# Antibody design against a Pontibacter DUF4265 protein

The target is a DUF4265 domain-containing protein from Pontibacter, possibly one domain of a longer chain.

Target sequence: MKKIIFKFWNDILDEDYVERVWAEPIDEEKGHYKIDNIPYFVTSYSDGDVVRVENEFEELVVKELIKPSGNTTINIIFFECANKQGVLDKLTSFGCEYEGMENFITGYYSVNVPEAVDYKPIYKLLNELELAEQLSFREA

Starting antibody Fv: VH: QVQLVQSGAEVRKPGASVKVSCKASGDTLDGAVYSWVRQAPGQGLEWMGSILPVFGLAAYAQKFQGRVTITADESTSTAYMELSSLRSEDTAIYYCARDWGFKFPFESWGKGTLVTVSS VL: DIQMTQSPSTLSASIGDRVTITCRASEGIRKYLAWYQQKPGKAPKLLIYKASSLQSGAPSRFSGSGSGTDFTLTISSLQPDDFATYYCQQDYRLPYTFGGGTKLEIK

The two are predicted to dock like this:
Amino acid sequence: MKKIIFKFWNDILDEDYVERVWAEPIDEEKGHYKIDNIPYFVTSYSDGDVVRVENEFEELVVKELIKPSGNTTINIIFFECANKQGVLDKLTSFGCEYEGMENFITGYYSVNVPEAVDYKPIYKLLNELELAEQLSFREA
Amino acid sequence: QVQLVQSGAEVRKPGASVKVSCKASGDTLDGAVYSWVRQAPGQGLEWMGSILPVFGLAAYAQKFQGRVTITADESTSTAYMELSSLRSEDTAIYYCARDWGFKFPFESWGKGTLVTVSS
Amino acid sequence: DIQMTQSPSTLSASIGDRVTITCRASEGIRKYLAWYQQKPGKAPKLLIYKASSLQSGAPSRFSGSGSGTDFTLTISSLQPDDFATYYCQQDYRLPYTFGGGTKLEIK
């Protein structure tokens, strides 16, 4: 298990950022690693994606997507008025996984929607709650 | 690799405050998280809180909420921990540690700062 | 909060012994567990991360295993430098919590 690094513009924090995720080596000679956690901020990558890295100053920096997992990453920020746990429980009932940054960024969650899970009812739920001003979300 | 240099030992009376510093040097990277872990004499390790300085975001253990303030100065790569309303039970070694926070362990540790609270 | 229970609290062993220390989480933490070594008057030092990955510079006689709630640290052949206190720590969810420690003493 290795740390791999994304370097990107973080739209949520409006800043250049470096995000580290755990990854499993797939083919070290080719620099191929499989992501092994839900990314919090980086867009266009999901848990289970196989990526290519390059060694830069003893860091493994992600350069390209090799094989998409088929999973979708959603970022959610819940407002104080929201039934946060009720929404998270509903997402779990659909088959999603989530990771929270609650103590650092109040109400911020990153959600993994597995490929086999129907995205349409999830999008409908989140969109209705966003229109009701209970949360903000994006598809990463 | 990073080196964490902490401020020197402190002696305080009950009811006072103490502020401990932790300066990172060497391999400094964006997105670092500074954490404070204390250890009372003969006791185990206790996480007090962490800060993500690039965003000014701090998190605290509930036990210390309201008494601890963790801040950072990104321009000097220095984190600070201030503990107020000191009691004799707060006598401990206060360690700073640095890593990437989000499901990552503490890879680098300072040498610790002894804070003694006595009448 | 996730409670981390370490056992034993004290362990006496001889040089060359195989040593096993256990850590149990009060709820599932997948593989988000670290092991630290601490010598008297020194800061903790990371040995094992992600339950079973050996930290760079740590001796190969150290190994970690486990997933979910039950974890072990193993020293295959105890050396004089290994007499210390060992802590487990979950890094799965805030607040980060440590085990109570295991003091490894010379027999």

The site combines a strand surface, including target Lys3 and Tyr17 through Trp22, with neighbouring loops, notably Met101 through Ile105. Numbering is sequential along each chain, and antibody residues are marked VH or VL. All structures and binding effects described here come from prediction, with no laboratory measurement behind them.

## CDR-H2 and the charged strand surface

VH Val54→Leu/Leu57→Ala is predicted to be tolerated, and the starting design stays. VH Leu54 rests against target Tyr17 as valine did, while VH Ala57 keeps target Phe104 but loses Ile105. That lost contact appears dispensable.

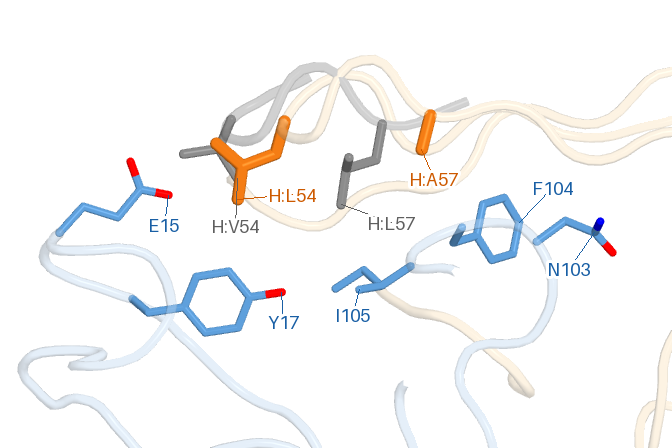
VH Val54→Leu/Leu57→Ala near target Tyr17, Phe104 and Ile105, with old side chains gray, new ones orange and target residues blue. In every panel, a dashed line is a polar contact in that particular model; only those that persist from model to model count as bonds in the text.

With VH Trp100→Lys/VL Tyr32→Lys, predicted affinity is far lower. The tryptophan lay against target Arg20, and the tyrosine only brushed the target. No reliable pose emerges, but a lysine near target Arg20 and Lys3 could plausibly be repelled.

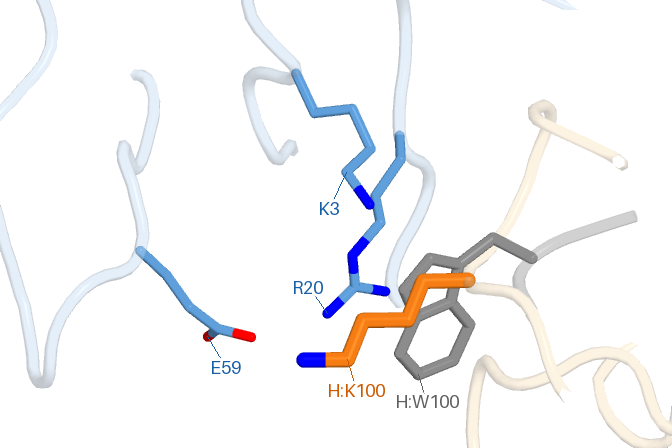
VH Trp100→Lys overlaid on the earlier pose, with target Lys3, Arg20 and Glu59.

VH Trp100→Tyr/VL Tyr32→Ile/VL Lys50→Val leaves predicted affinity about level and is not kept. VH Tyr100 contacts both target Arg20 and Lys3, and VL Ile32 grazes Trp22. VL Val50 still touches target Met1 and Trp22 but cannot form the salt bridge to Asp36. New salt bridges from VL Arg30, including one to target Asp36, may compensate.

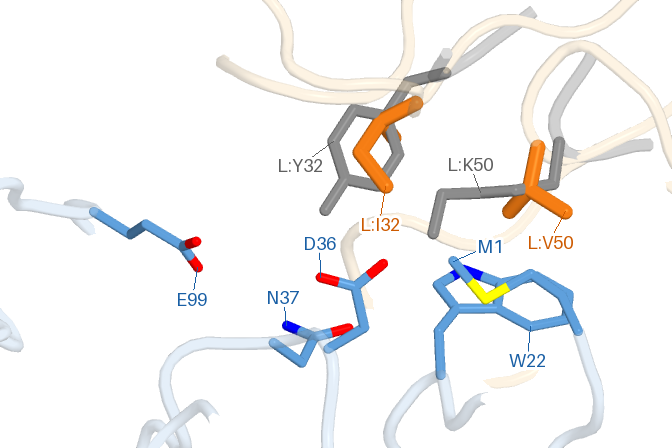
VL Lys50→Val/Tyr32→Ile beside target Met1, Trp22 and Asp36.

The modelled interface is no better or worse with VH Ala59→Gln/VL Tyr49→Phe, so the starting design remains. The glutamine adds a hydrogen bond to the backbone of target Asn103, while removing the tyrosine hydroxyl sacrifices one to the backbone of Met1. The two may offset each other.

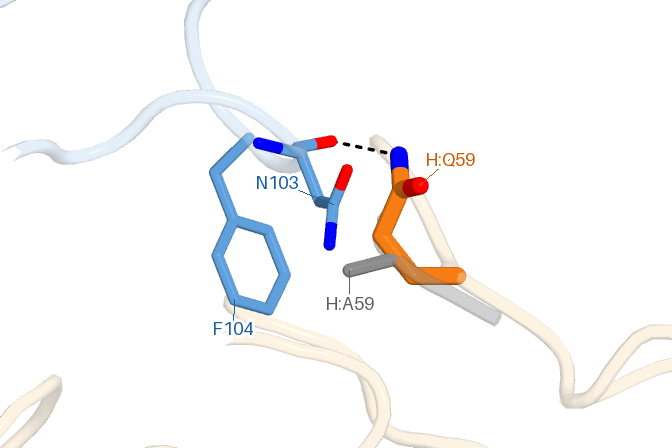
VH Ala59→Gln beside target Asn103 and Phe104.

## The aromatic contacts and the CDR-H3 tip

VH Phe55→Trp/VH Phe104→Leu/VL Ser53→Leu is predicted to be severely damaging. In the starting design, VH Phe55 meets target Leu13, VH Phe104 lies across target Lys3, Arg20, Val21 and Trp22, and VL Ser53 skims Met1. Leucine may cover that broad strand patch poorly, although the mutant has no dependable pose to confirm it.

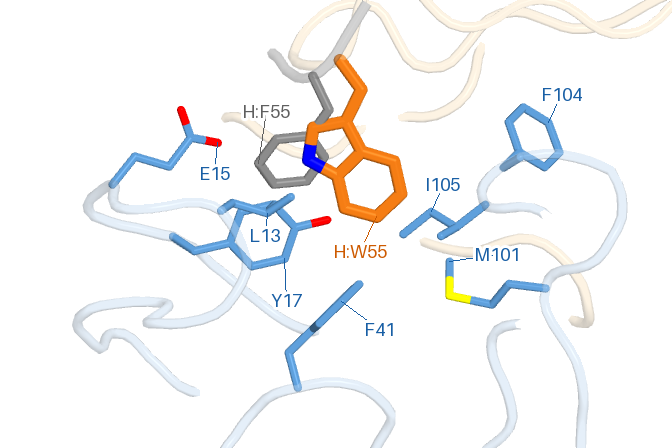
VH Phe55→Trp among target Leu13, Tyr17, Phe41 and Ile105.

Predicted affinity also falls steeply with VH Asp30→Val/Ser50→Asp/Phe102→Trp. The original residues touch target Val18, target Phe104 and the target's Tyr40/Met101/Phe104 cluster, respectively. The new placement is uncertain. A charge against the target's phenylalanine or a larger ring in the cluster could each be costly.

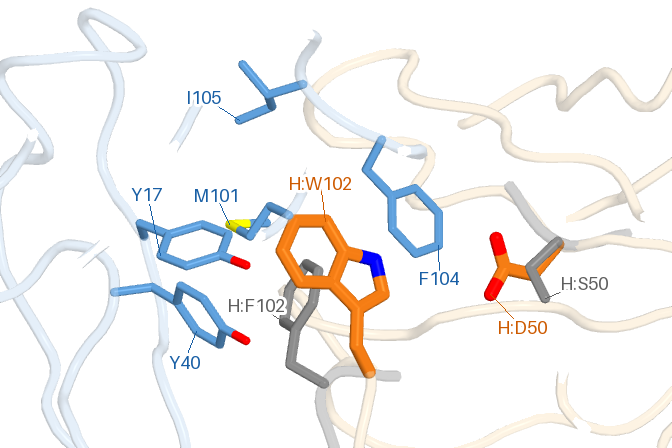
VH Phe102→Trp/Ser50→Asp overlaid on the earlier pose, with target Tyr40, Met101 and Phe104.

The modelled interface deteriorates with VH Gly31→Leu/Lys103→Asn, and its pose is unreliable. The glycine sat at the edge of target Tyr17 and Val18, where leucine might crowd. The lysine reached target Glu99 and bonded to Trp22 through its backbone. Asparagine lacks both its length and its charge.

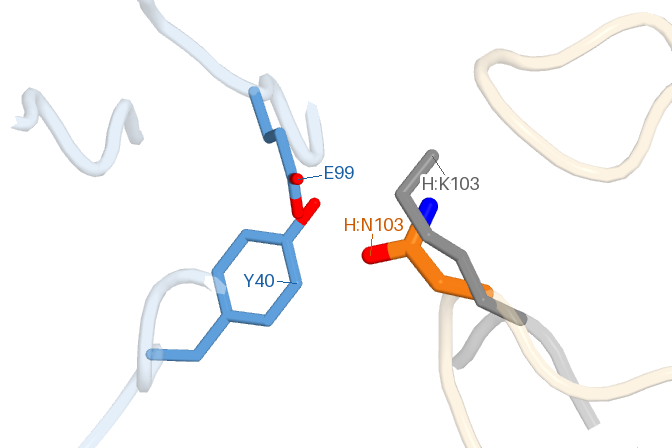
VH Lys103→Asn near target Tyr40 and Glu99.

VH Lys103→Ser/Phe104→Trp gives lower predicted affinity, again without a trustworthy pose. Serine is probably too short to reach target Glu99, and tryptophan may fit the patch from target Arg20 to Trp22 less well than phenylalanine. Either could be responsible.

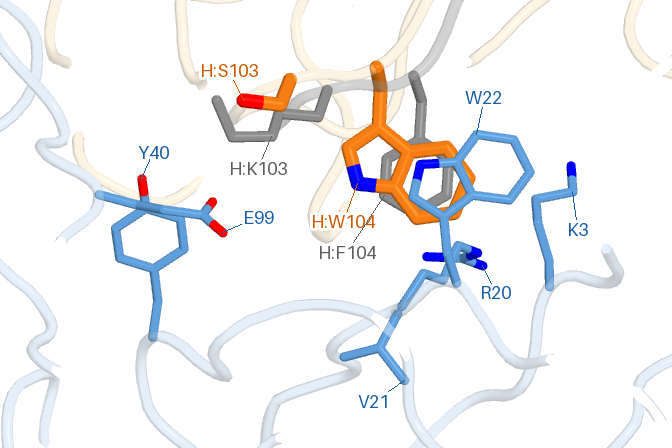
VH Phe104→Trp/Lys103→Ser with target Lys3, Arg20, Trp22 and Glu99.

## Around target Glu99 and Met101

VH Val54→Ser/Phe102→Leu is predicted to be advantageous and becomes the best design so far. VH Ser54 gives up packing against target Tyr17 and just grazes Glu15. VH Leu102 keeps target Met101 and trades Tyr40 and Phe104 for Glu102. In this model, VH Lys103 also forms a salt bridge with target Glu99 and a hydrogen bond to Tyr40. A smaller hydrophobic residue may let CDR-H3 settle better, though neither mutation is tested alone.

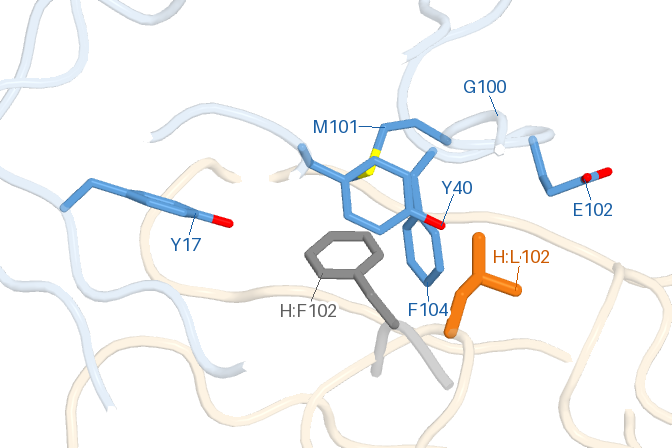
VH Phe102→Leu beside target Tyr40, Met101, Glu102 and Phe104.

Added to that design, VH Leu102→Asn/VL Lys50→Ser/VL Leu94→Ile lowers predicted affinity sharply. No pose is well defined. The mutations put a polar group by target Met101, remove the lysine paired with Asp36, and reshape the side chain against target Glu102 and Phe104. Since valine was tolerated at VL 50 in another combination, the lost charge alone is an unconvincing explanation.

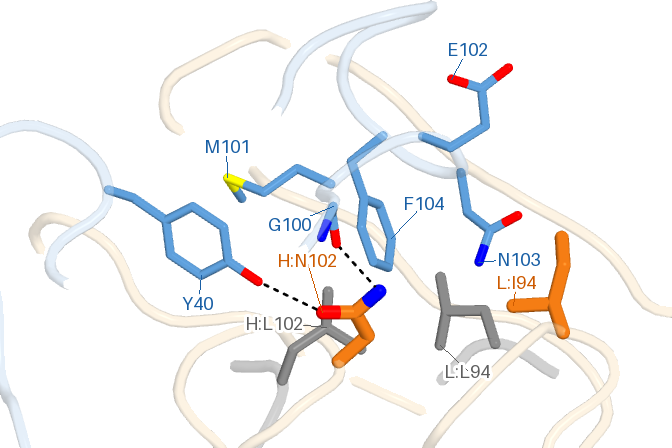
VH Leu102→Asn/VL Leu94→Ile near target Met101, Glu102 and Phe104.

VH Lys103→Pro/VL Ser53→Val is predicted to be damaging. Proline retains the backbone hydrogen bond to target Trp22 and touches Asn37, but the lysine's bonds to Glu99 and Tyr40 disappear. VH Leu102 also loses target Met101 and Glu102. New contacts, including VL Val53 against target Met1, apparently cannot make up the loss.

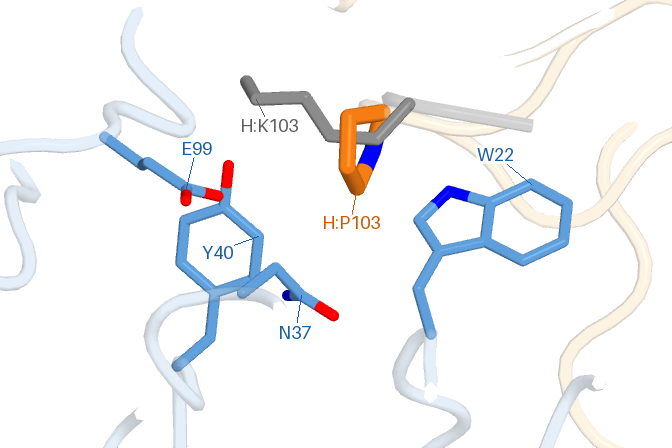
VH Lys103→Pro with target Trp22, Asn37, Tyr40 and Glu99.

## Target Arg20 and the hydrophobic loop

Predicted affinity is higher with VH Ala32→Tyr/Leu57→Ala/Trp100→Asp, now the best design so far. Where alanine made no steady contact, VH Tyr32 lies against target Arg20 and hydrogen-bonds to it. VH Asp100 keeps the tryptophan's contacts with target Lys3 and Arg20 and adds a salt bridge to Lys3. VH Ala57 again lets go of target Ile105. Better pairing with the basic patch probably explains the gain, even though VH Asp30 now sits near the similarly charged target Glu15.

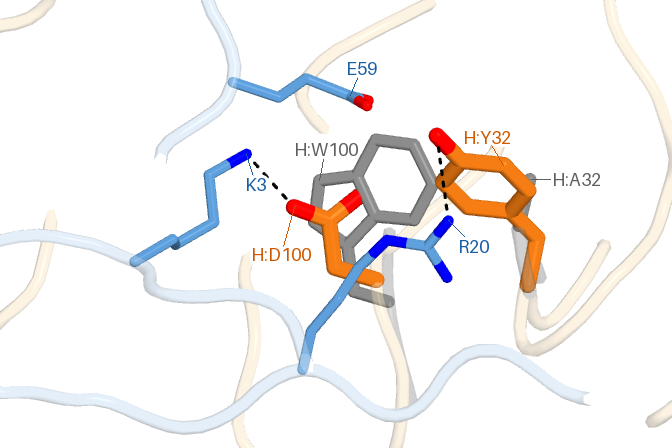
VH Trp100→Asp/Ala32→Tyr near target Lys3 and Arg20.

With VH Leu52→Phe/Leu102→Arg, the modelled interface deteriorates badly. VH Phe52 keeps target Phe104 and adds Met101. The arginine leaves the leucine's contacts with target Met101, Glu102 and Phe104 and forms salt bridges with Glu19 and Glu99. Meanwhile, VH Lys103 and VL Arg30 lose their bridges to target Glu99. The arginine seems to displace existing partners while abandoning a hydrophobic contact.

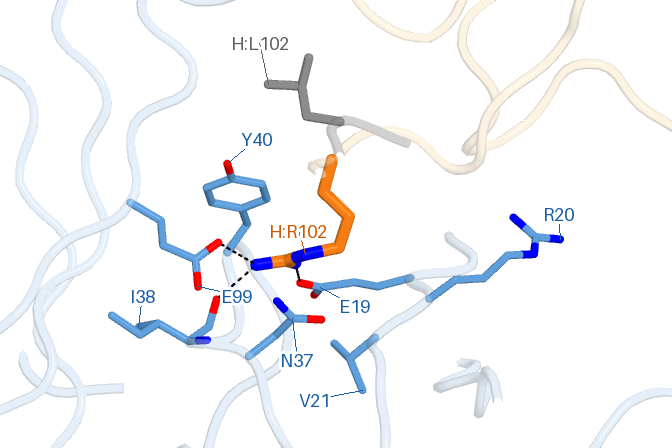
VH Leu102→Arg among target Glu19, Asn37, Tyr40 and Glu99.

VH Phe55→Ile/Phe104→Pro brings a large drop in predicted affinity and an uncertain pose. It removes one ring from target Leu13, Phe41 and Ile105 and another from the strand patch around Trp22. Both replacements offer less surface, and proline may also distort CDR-H3.

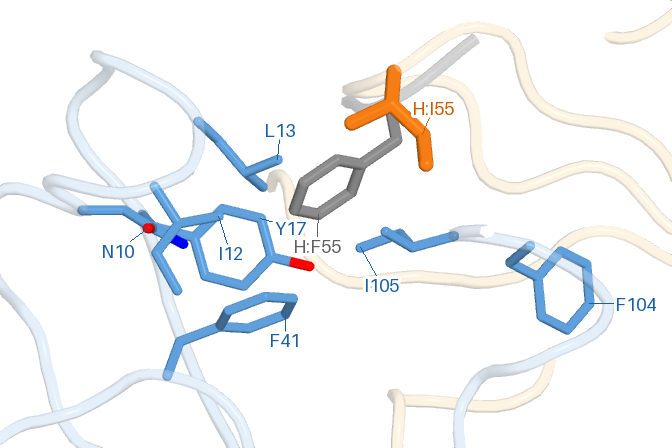
VH Phe55→Ile near target Leu13, Phe41 and Ile105.

## Along target Tyr17 and Val18

The modelled interface improves with VH Asp30→Ser/Asp99→Asn, and both mutations are carried forward. VH Ser30 removes the negative charge near target Glu15, adds a hydrogen bond to the Val18 backbone and keeps its own backbone bond to Arg20. Relieved repulsion is a plausible cause. Neither residue at VH 99 steadily touches the target, so contacts do not reveal its role. The gain comes despite loss of the hydrogen bond between VH Tyr32 and target Arg20.

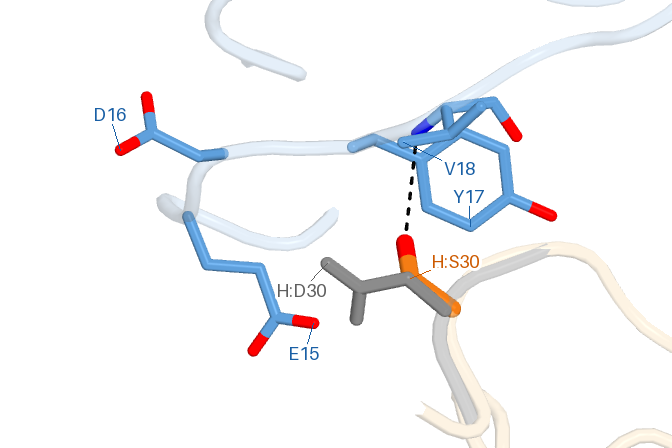
VH Asp30→Ser beside target Glu15 and Val18.

VH Val33→Ile/Leu52→His raises predicted affinity and is kept. The longer VH Ile33 packs against target Phe104, which valine scarcely reached. VH His52 keeps the leucine's contact with that ring and adds packing and a hydrogen bond with target Tyr17. These gains appear to outweigh new like-charge approaches, VH Asp27 to target Glu59 and VH Glu74 to target Glu15.

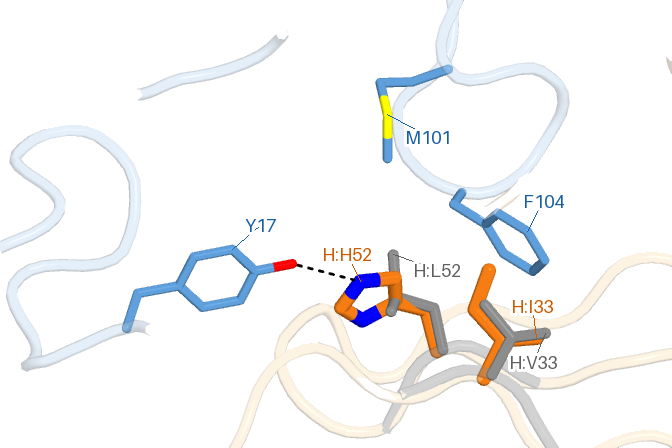
VH Leu52→His/Val33→Ile with target Tyr17 and Phe104.

## The assembled interface

This last mutant is the best overall, with a confidently modelled interface and much higher predicted affinity than the start. It carries VH Asp30→Ser/Ala32→Tyr/Val33→Ile/Leu52→His/Val54→Ser/Leu57→Ala/Asp99→Asn/Trp100→Asp/Phe102→Leu, with VL unchanged.

Final sequence: VH: QVQLVQSGAEVRKPGASVKVSCKASGDTLSGYIYSWVRQAPGQGLEWMGSIHPSFGAAAYAQKFQGRVTITADESTSTAYMELSSLRSEDTAIYYCARNDGLKFPFESWGKGTLVTVSS VL: DIQMTQSPSTLSASIGDRVTITCRASEGIRKYLAWYQQKPGKAPKLLIYKASSLQSGAPSRFSGSGSGTDFTLTISSLQPDDFATYYCQQDYRLPYTFGGGTKLEIK

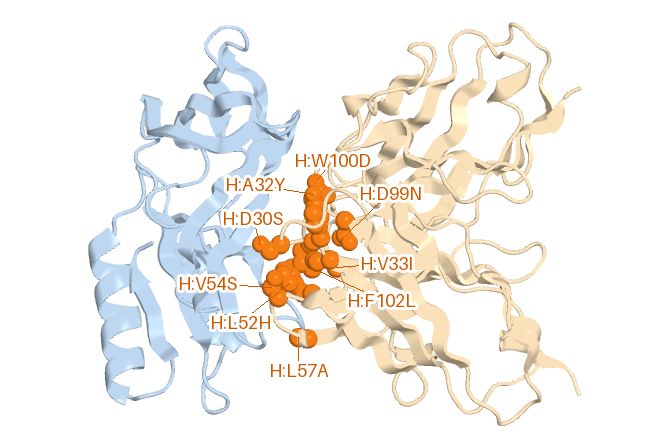
The final complex, with the target pale blue, the antibody pale orange and side chains that differ from the start as orange spheres.

## What the target wants

The predictions favor a CDR-H3 with phenylalanine at VH 104 across target Lys3 and Arg20 through Trp22, lysine at VH 103 toward Glu99, and a moderately sized hydrophobic residue at VH 102 against Met101. Every mutant replacing VH Lys103 or Phe104 has lower predicted affinity, although each carries other mutations too. VH Phe55 also looks worth keeping, but it is only ever changed together with VH Phe104.

Around this core, the models favor aspartate at VH 100 and tyrosine at VH 32 for target Lys3 and Arg20, and a small neutral polar residue at VH 30. Isoleucine at VH 33 and histidine at VH 52 suit target Phe104, with the histidine also bonding to Tyr17. VH 54 and 57 can be small.

The same predictions argue against positive charge at VH 100, negative charge at VH 30 or 50, and polar, charged or oversized residues at VH 102. Because the mutations always come in combination, each of these preferences remains an inference.